Client: My target is an SCP domain-containing protein from seed plants, with this sequence: MAMNKQSWSLTLLVVLCTMGMVHLCHAQNSPQDYLNPHNAARTRLNVGPLTWDDNVAAFAQNYANQRARDCNLIHSGGPYGENLFGGSGADFSAADAVNAWVNEKADYDYNSNTCAAGKQCGHYTQVVWRNSVRLGCAKVRCNNGGIFITCNYNPPGNFIGQKPY

The starting design is a 79-residue minibinder: QIYPVPLPVEINDSQYRVLVEFEEDASLEEIIEKFKKEFKKAMKQARLTPKNLKKQLKQLKKDTKKFKKAVLKFKKENQ

Modelled complex:
């Protein structure tokens, strides 16, 4: 009976997920996996921590699901600040995405509030944006095999003409 | 009266927000020029390459149209 064999496999997978065994398959995507590297960067600047917000995370998850068809790095146009990360060839983690954003600090000049020519700094400035206090993120594997990760911030940051901190 | 109209924009693949404040009696033209000025300020901060500058100028035209619609809607709703 092929149905019984597939039913057992699906049942076992669901039980392992709820018991934390599938956490190893998704260990790199918990709220803490996003919060910790954000808050490490914020602590180094004496900026208050972000806290997880389930409503912001639901927005992020819904948008990531829409992007799963193509993995294109397109901003949602929603009400939150937003950082996007995409890649193929590896199962990129929350830490991979947040570390990539934080590493833009090397090109950012705080005193002039400018970015080195030809570089990007707007992901970093959103990560450390003092007035952003809520975080919600999501990761999906796309139909093309790539990874799409989005983080959303409330209140949004990156107001032009303002320093992040 | 001052009317804040935040608009999300993308500069060099990062999301930013333009906040334009204008007085109640400001003309639409004055408001649009203020938006363009703030957008161009962000482009200078990003220090775009020539290729990305051309792309960003096309995006400025599109975002100006969106901003104009937002201003007209805001004025209608607050009269």
């Amino acid at each position: 009976m092929a149905m019984n064999k597939q039913s057992w496999s699906l049942t076992l997978l669901v039980v392992l997920c709820t018991m934390g065994m599938v956490h190893l398959c998704h260990a790199q995507n918990s709220p803490q996996d996003y919060l910790n590297p954000h808050n490490a960067a914020r602590t180094r600047l004496n900026v208050g921590p972000l806290t997880w917000d389930d409503n912001v995370a639901a927005f992020a998850q819904n948008y990531a699901n829409q992007r799963a068809r193509d993995c294109n790095l397109i901003h949602s146009g929603g009400p939150y600040g937003e950082n996007l990360f995409g890649g193929s060839g590896a199962d990129f983690s929350a830490a991979d995405a947040v570390n990539a954003w934080v590493n833009e600090k090397a090109d950012y000049d705080y005193n002039s509030n400018t970015c080195a020519a030809g570089k990007q700094c707007g992901h970093y400035t959103q990560v450390v944006w003092r007035n952003s206090v809520r975080l919600g993120c999501a990761k999906v594997r796309c139909n093309n095999g790539g990874i799409f990760i989005t983080c959303n911030y409330n209140p949004p940051g990156n107001f032009i003409g303002q320093k992040p901190y | 009266q001052i009317y804040p109209v935040p608009l999300p924009v993308e500069i060099n693949d990062s999301q930013y927000r333009v906040l334009v404040e204008f007085e109640e009696d400001a003309s639409l033209e004055e408001i649009i020029e203020k938006f363009k000025k703030e957008f161009k300020k962000a482009m200078k901060q990003a220090r775009l390459t020539p290729k990305n500058l051309k792309k960003q100028l096309k995006q400025l035209k599109k975002d100006t149209k969106k901003f104009k619609k937002a201003v007209l809607k805001f004025k209608k709703e607050n009269q």

How does it sit on the target?

Consultant: All the structures and changes in binding here are computed, not measured. The binder's second strand forms the center of the interface. Its Gln15, Tyr16 and Arg17 lie along the target loop containing Asn158, Phe159 and Ile160, held by backbone hydrogen bonds, and its Leu19 meets Phe159. On the flanks, binder Glu10 rests against target His75, binder Ala42 against target Ile160, and binder Arg47 against target Ala117.

Client: With that as the parent sequence, what does Arg47Lys do?

Consultant: The calculation has no real preference, so the parent stays. In this binder loop, lysine keeps the contact with target Ala117 but loses arginine's hydrogen bond to target Thr114, which appears dispensable here.

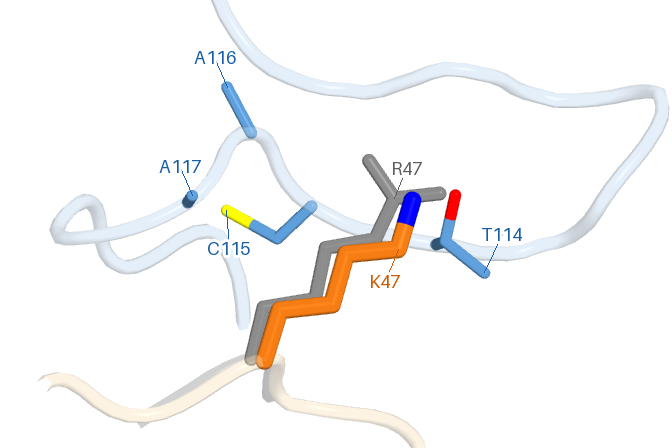
Arg47Lys, with the old side chain in gray, the new one in orange, and target Thr114 to Ala117 in blue. These views use one predicted model apiece and draw its polar contacts as dashes; only those that persist from model to model count as bonds in the text.

Client: What about Glu10Gly?

Consultant: It is disfavored. Glutamate, on the first strand, leans on target His75, whereas the glycine variant cannot be placed reliably on the target. Removing the side chain may both cost that contact and loosen the strand.

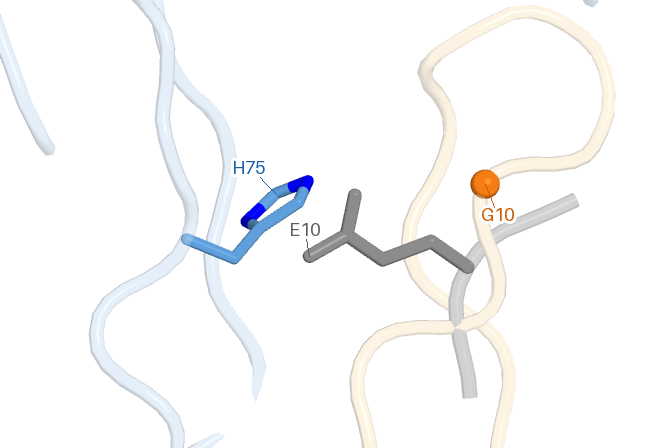
Glu10Gly beside target His75.

Client: And Tyr16Ser?

Consultant: The calculation disfavors it. The tyrosine lies against target Asn158 and Ile160, and with serine no dependable binding arrangement emerges. A small polar group probably cannot cover the surface that the ring does.

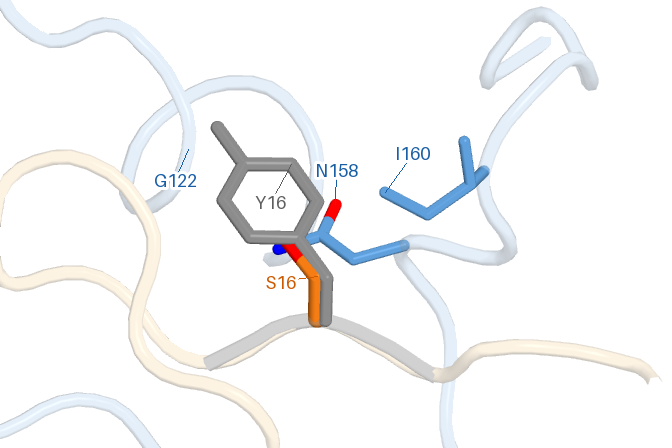
Tyr16Ser with target Gly122, Asn158 and Ile160.

Client: How does Ala46Arg fare?

Consultant: It comes out about even and is not kept. On the first helix, alanine grazes target Lys119, while arginine only brushes target Asn113, Cys115 and Ala116. Contacts shift elsewhere, but neither side chain engages the target firmly.

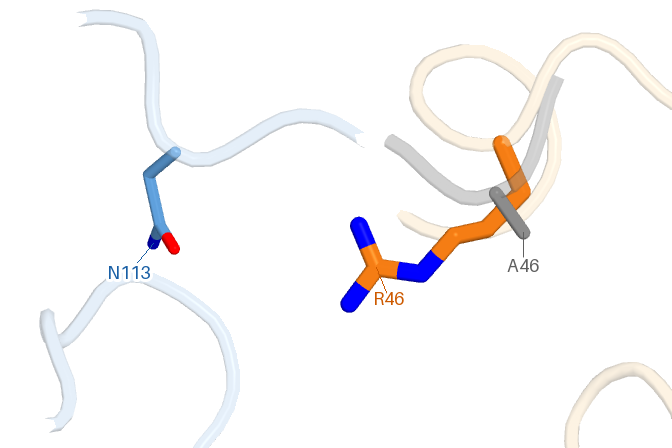
Ala46Arg near target Asn113.

Client: What happens with Tyr16Phe?

Consultant: The prediction is essentially unchanged, and tyrosine stays. Phenylalanine still covers target Asn158 and Ile160 and also meets Gly122. Set beside the serine result, this suggests that the ring matters more than the hydroxyl.

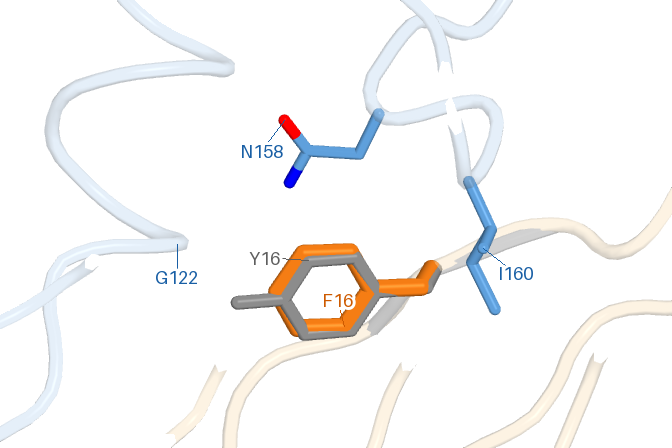
Tyr16Phe with target Gly122, Asn158 and Ile160.

Client: What about the pair Lys41Leu/Asn52Gln?

Consultant: This variant is favored and becomes the parent sequence. At position 41, on the first helix, neither residue holds a consistent target contact in this comparison. On the second helix, Gln52 just reaches target Gly118, where asparagine has no lasting contact. That explains little, and neither mutation can be credited alone.

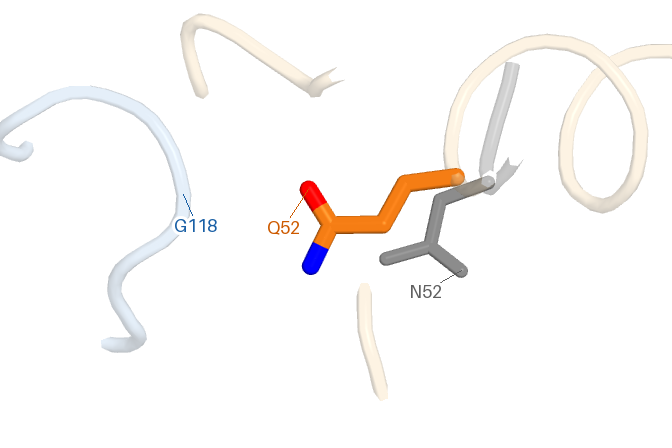
Asn52Gln near target Gly118.

Client: And Pro6Thr on that parent?

Consultant: The calculation strongly favors it, and it is carried forward. Both residues only skim target Phe159, so contacts do not account for the gain. One possibility is that threonine, which suits strands and has the backbone NH that proline lacks, steadies the binder's first strand.

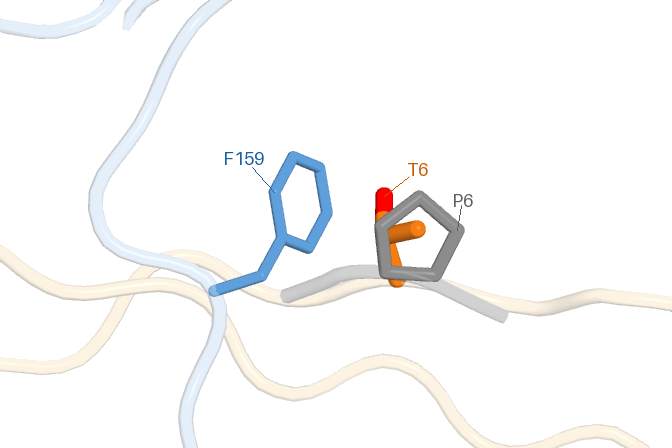
Pro6Thr beside target Phe159.

Client: How does Gln15Leu/Tyr16Phe compare?

Consultant: It is strongly disfavored. In the parent, Gln15 rests on target His75 and hydrogen-bonds to the backbone of target Tyr80, while Tyr16 now bonds to the backbone of target Gly122. The variant has no trustworthy placement. Since Tyr16Phe alone is neutral in the starting design, suspicion falls on losing the glutamine amide, though the hydroxyl could matter more in this parent.

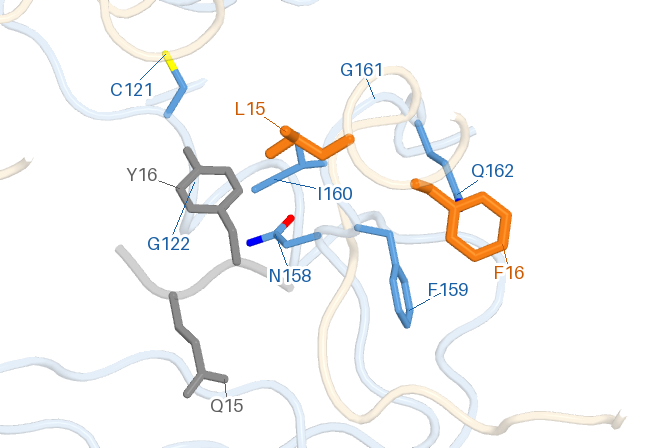
Gln15Leu/Tyr16Phe laid onto the parent's pose, with target Cys121, Gly122 and Asn158 to Gln162.

Client: What does Arg47Lys do in the current parent?

Consultant: Here it is disfavored. Arg47 now touches target Ala117 and shares a backbone-to-backbone hydrogen bond with target Gly118. Lysine lies against target Thr114 and Ala117 without that bond. Arginine may help hold the loop in position, which would explain why the same mutation fares differently once the bond is present.

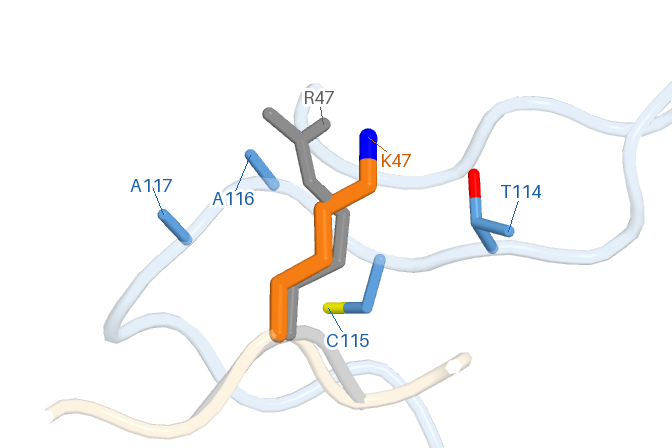
Arg47Lys alongside target Thr114, Cys115, Ala116 and Ala117.

Client: And Glu10Lys?

Consultant: It is neither favored nor disfavored, so Glu10 remains. Lysine rests on target His75 as glutamate does, while nearby binder residues trade hydrogen bonds. With charge reversal tolerated and glycine not, the position seems to need a side chain more than a particular charge.

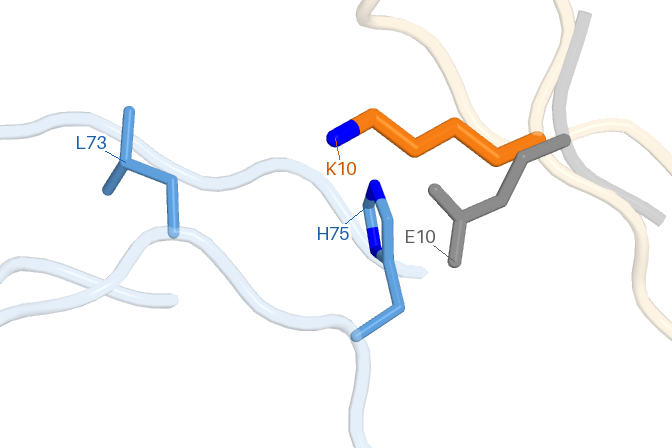
Glu10Lys with target Leu73 and His75.

Client: What about Thr6Leu?

Consultant: The calculation disfavors it heavily. Leucine makes fuller contact with target Phe159 than threonine does, and binder Gln15 moves its hydrogen bond from the backbone of target Tyr80 to that of Glu82. More contact is no guarantee of improvement: the extra bulk may displace the binder's strands, or leucine may support the strand less well.

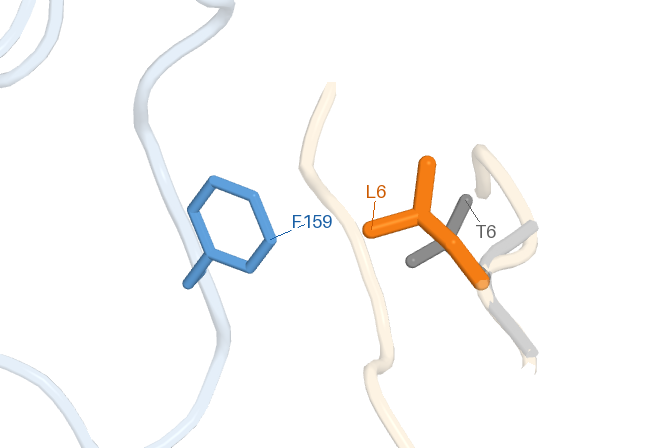
Thr6Leu beside target Phe159.

Client: How does Ala42Leu/Arg47Gln do?

Consultant: That pair is disfavored. Leu42 meets target Ile160 as alanine does, and binder Val18 joins it there. Gln47 keeps target Ala117, but bonds to the backbone of target Cys115 in place of Gly118. Crowding at Ile160 or a shifted loop could be responsible, and this variant cannot separate them.

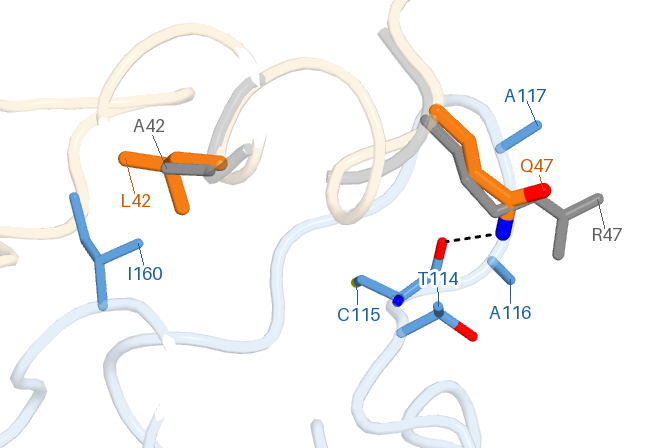
Ala42Leu/Arg47Gln with target Thr114 to Ala117 and Ile160.

Client: What is the effect of Arg17Leu?

Consultant: It is disfavored by the calculation. Leucine preserves the contacts with target Pro156 and Phe159 and the backbone pairing with Asn158 and Ile160. It cannot, however, donate arginine's hydrogen bonds to the target backbone at Gly78, Pro79 and Tyr80, which is the likely cost.

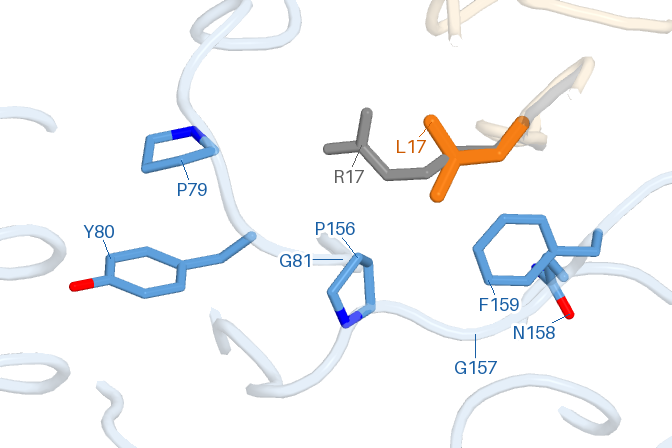
Arg17Leu with target Pro79 to Gly81 and Pro156 to Phe159.

Client: And Leu41Ala?

Consultant: The parent is favored over it. In this comparison Leu41 does lie against target Ile160, and alanine falls short. Binder Gln45 also loses its backbone bond with target Cys115. This suggests a useful hydrophobic role for leucine, although it leaves the contribution of Gln52 open.

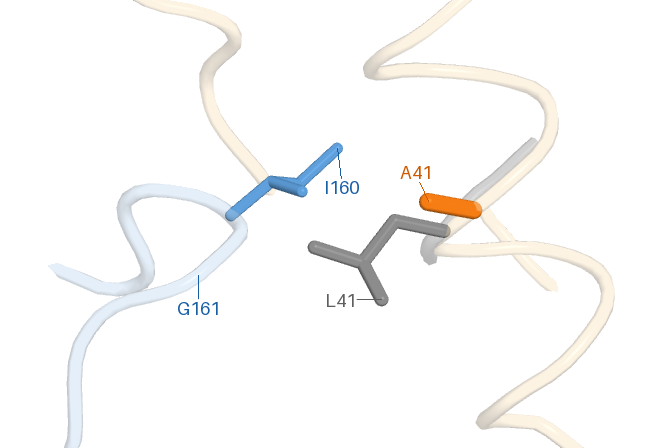
Leu41Ala near target Ile160 and Gly161.

Client: What about Ala42Ser?

Consultant: The calculation disfavors it. Both residues sit against target Ile160, so the partner is unchanged. Serine's added hydroxyl is probably unwelcome in a tight space beside a hydrocarbon side chain.

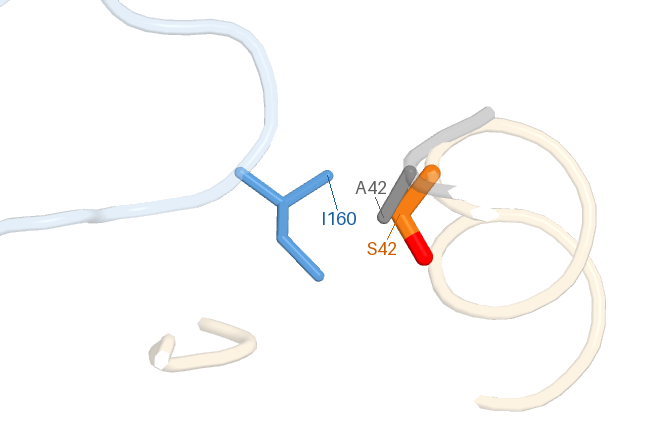
Ala42Ser beside target Ile160.

Client: And Ala42Gly?

Consultant: It is favored and joins the parent sequence. Alanine presses on target Ile160, whereas glycine hardly reaches it. Glycine usually costs helix stability, but dropping the methyl group may let the binder settle more comfortably around Ile160. That fits the results for serine and for the leucine-containing pair.

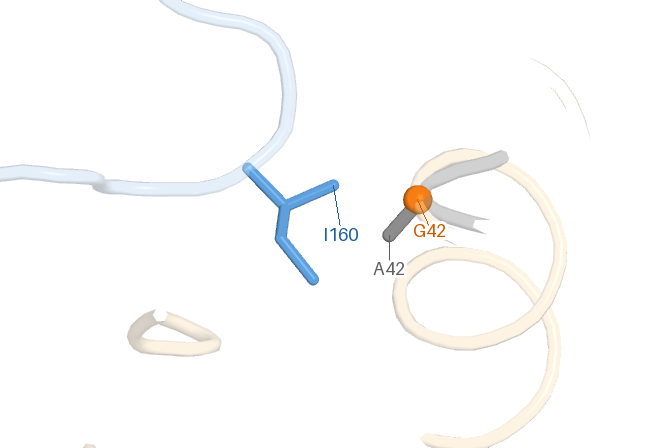
Ala42Gly beside target Ile160.

Client: Which design comes out best overall?

Consultant: The one carrying Pro6Thr/Lys41Leu/Ala42Gly/Asn52Gln, which is strongly favored over the start and has a confidently predicted interface. Its sequence is: QIYPVTLPVEINDSQYRVLVEFEEDASLEEIIEKFKKEFKLGMKQARLTPKQLKKQLKQLKKDTKKFKKAVLKFKKENQ

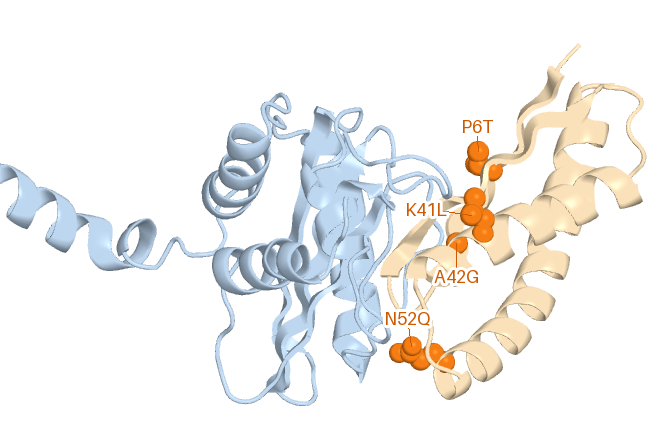
The whole final complex, with the target in pale blue, the binder in pale orange, and side chains that differ from the start as orange spheres.

Client: So what does this target want from a binder?

Consultant: The predictions favor a strand paired with the target's Asn158 to Ile160 stretch. On that strand, they favor an aromatic ring at binder position 16, arginine at 17 to reach the backbone around target Tyr80, and probably glutamine at 15. Around target Ile160, they prefer a sizable hydrophobic residue at binder position 41 and no side chain at 42. On the binder's flanks, they favor threonine at 6, a long side chain of either charge at 10 against target His75, and arginine at 47 beside target Ala117 and Gly118.

They argue against proline or leucine at 6, glycine at 10, serine at 16, leucine at 17, alanine at 41, and added bulk or polarity at 42.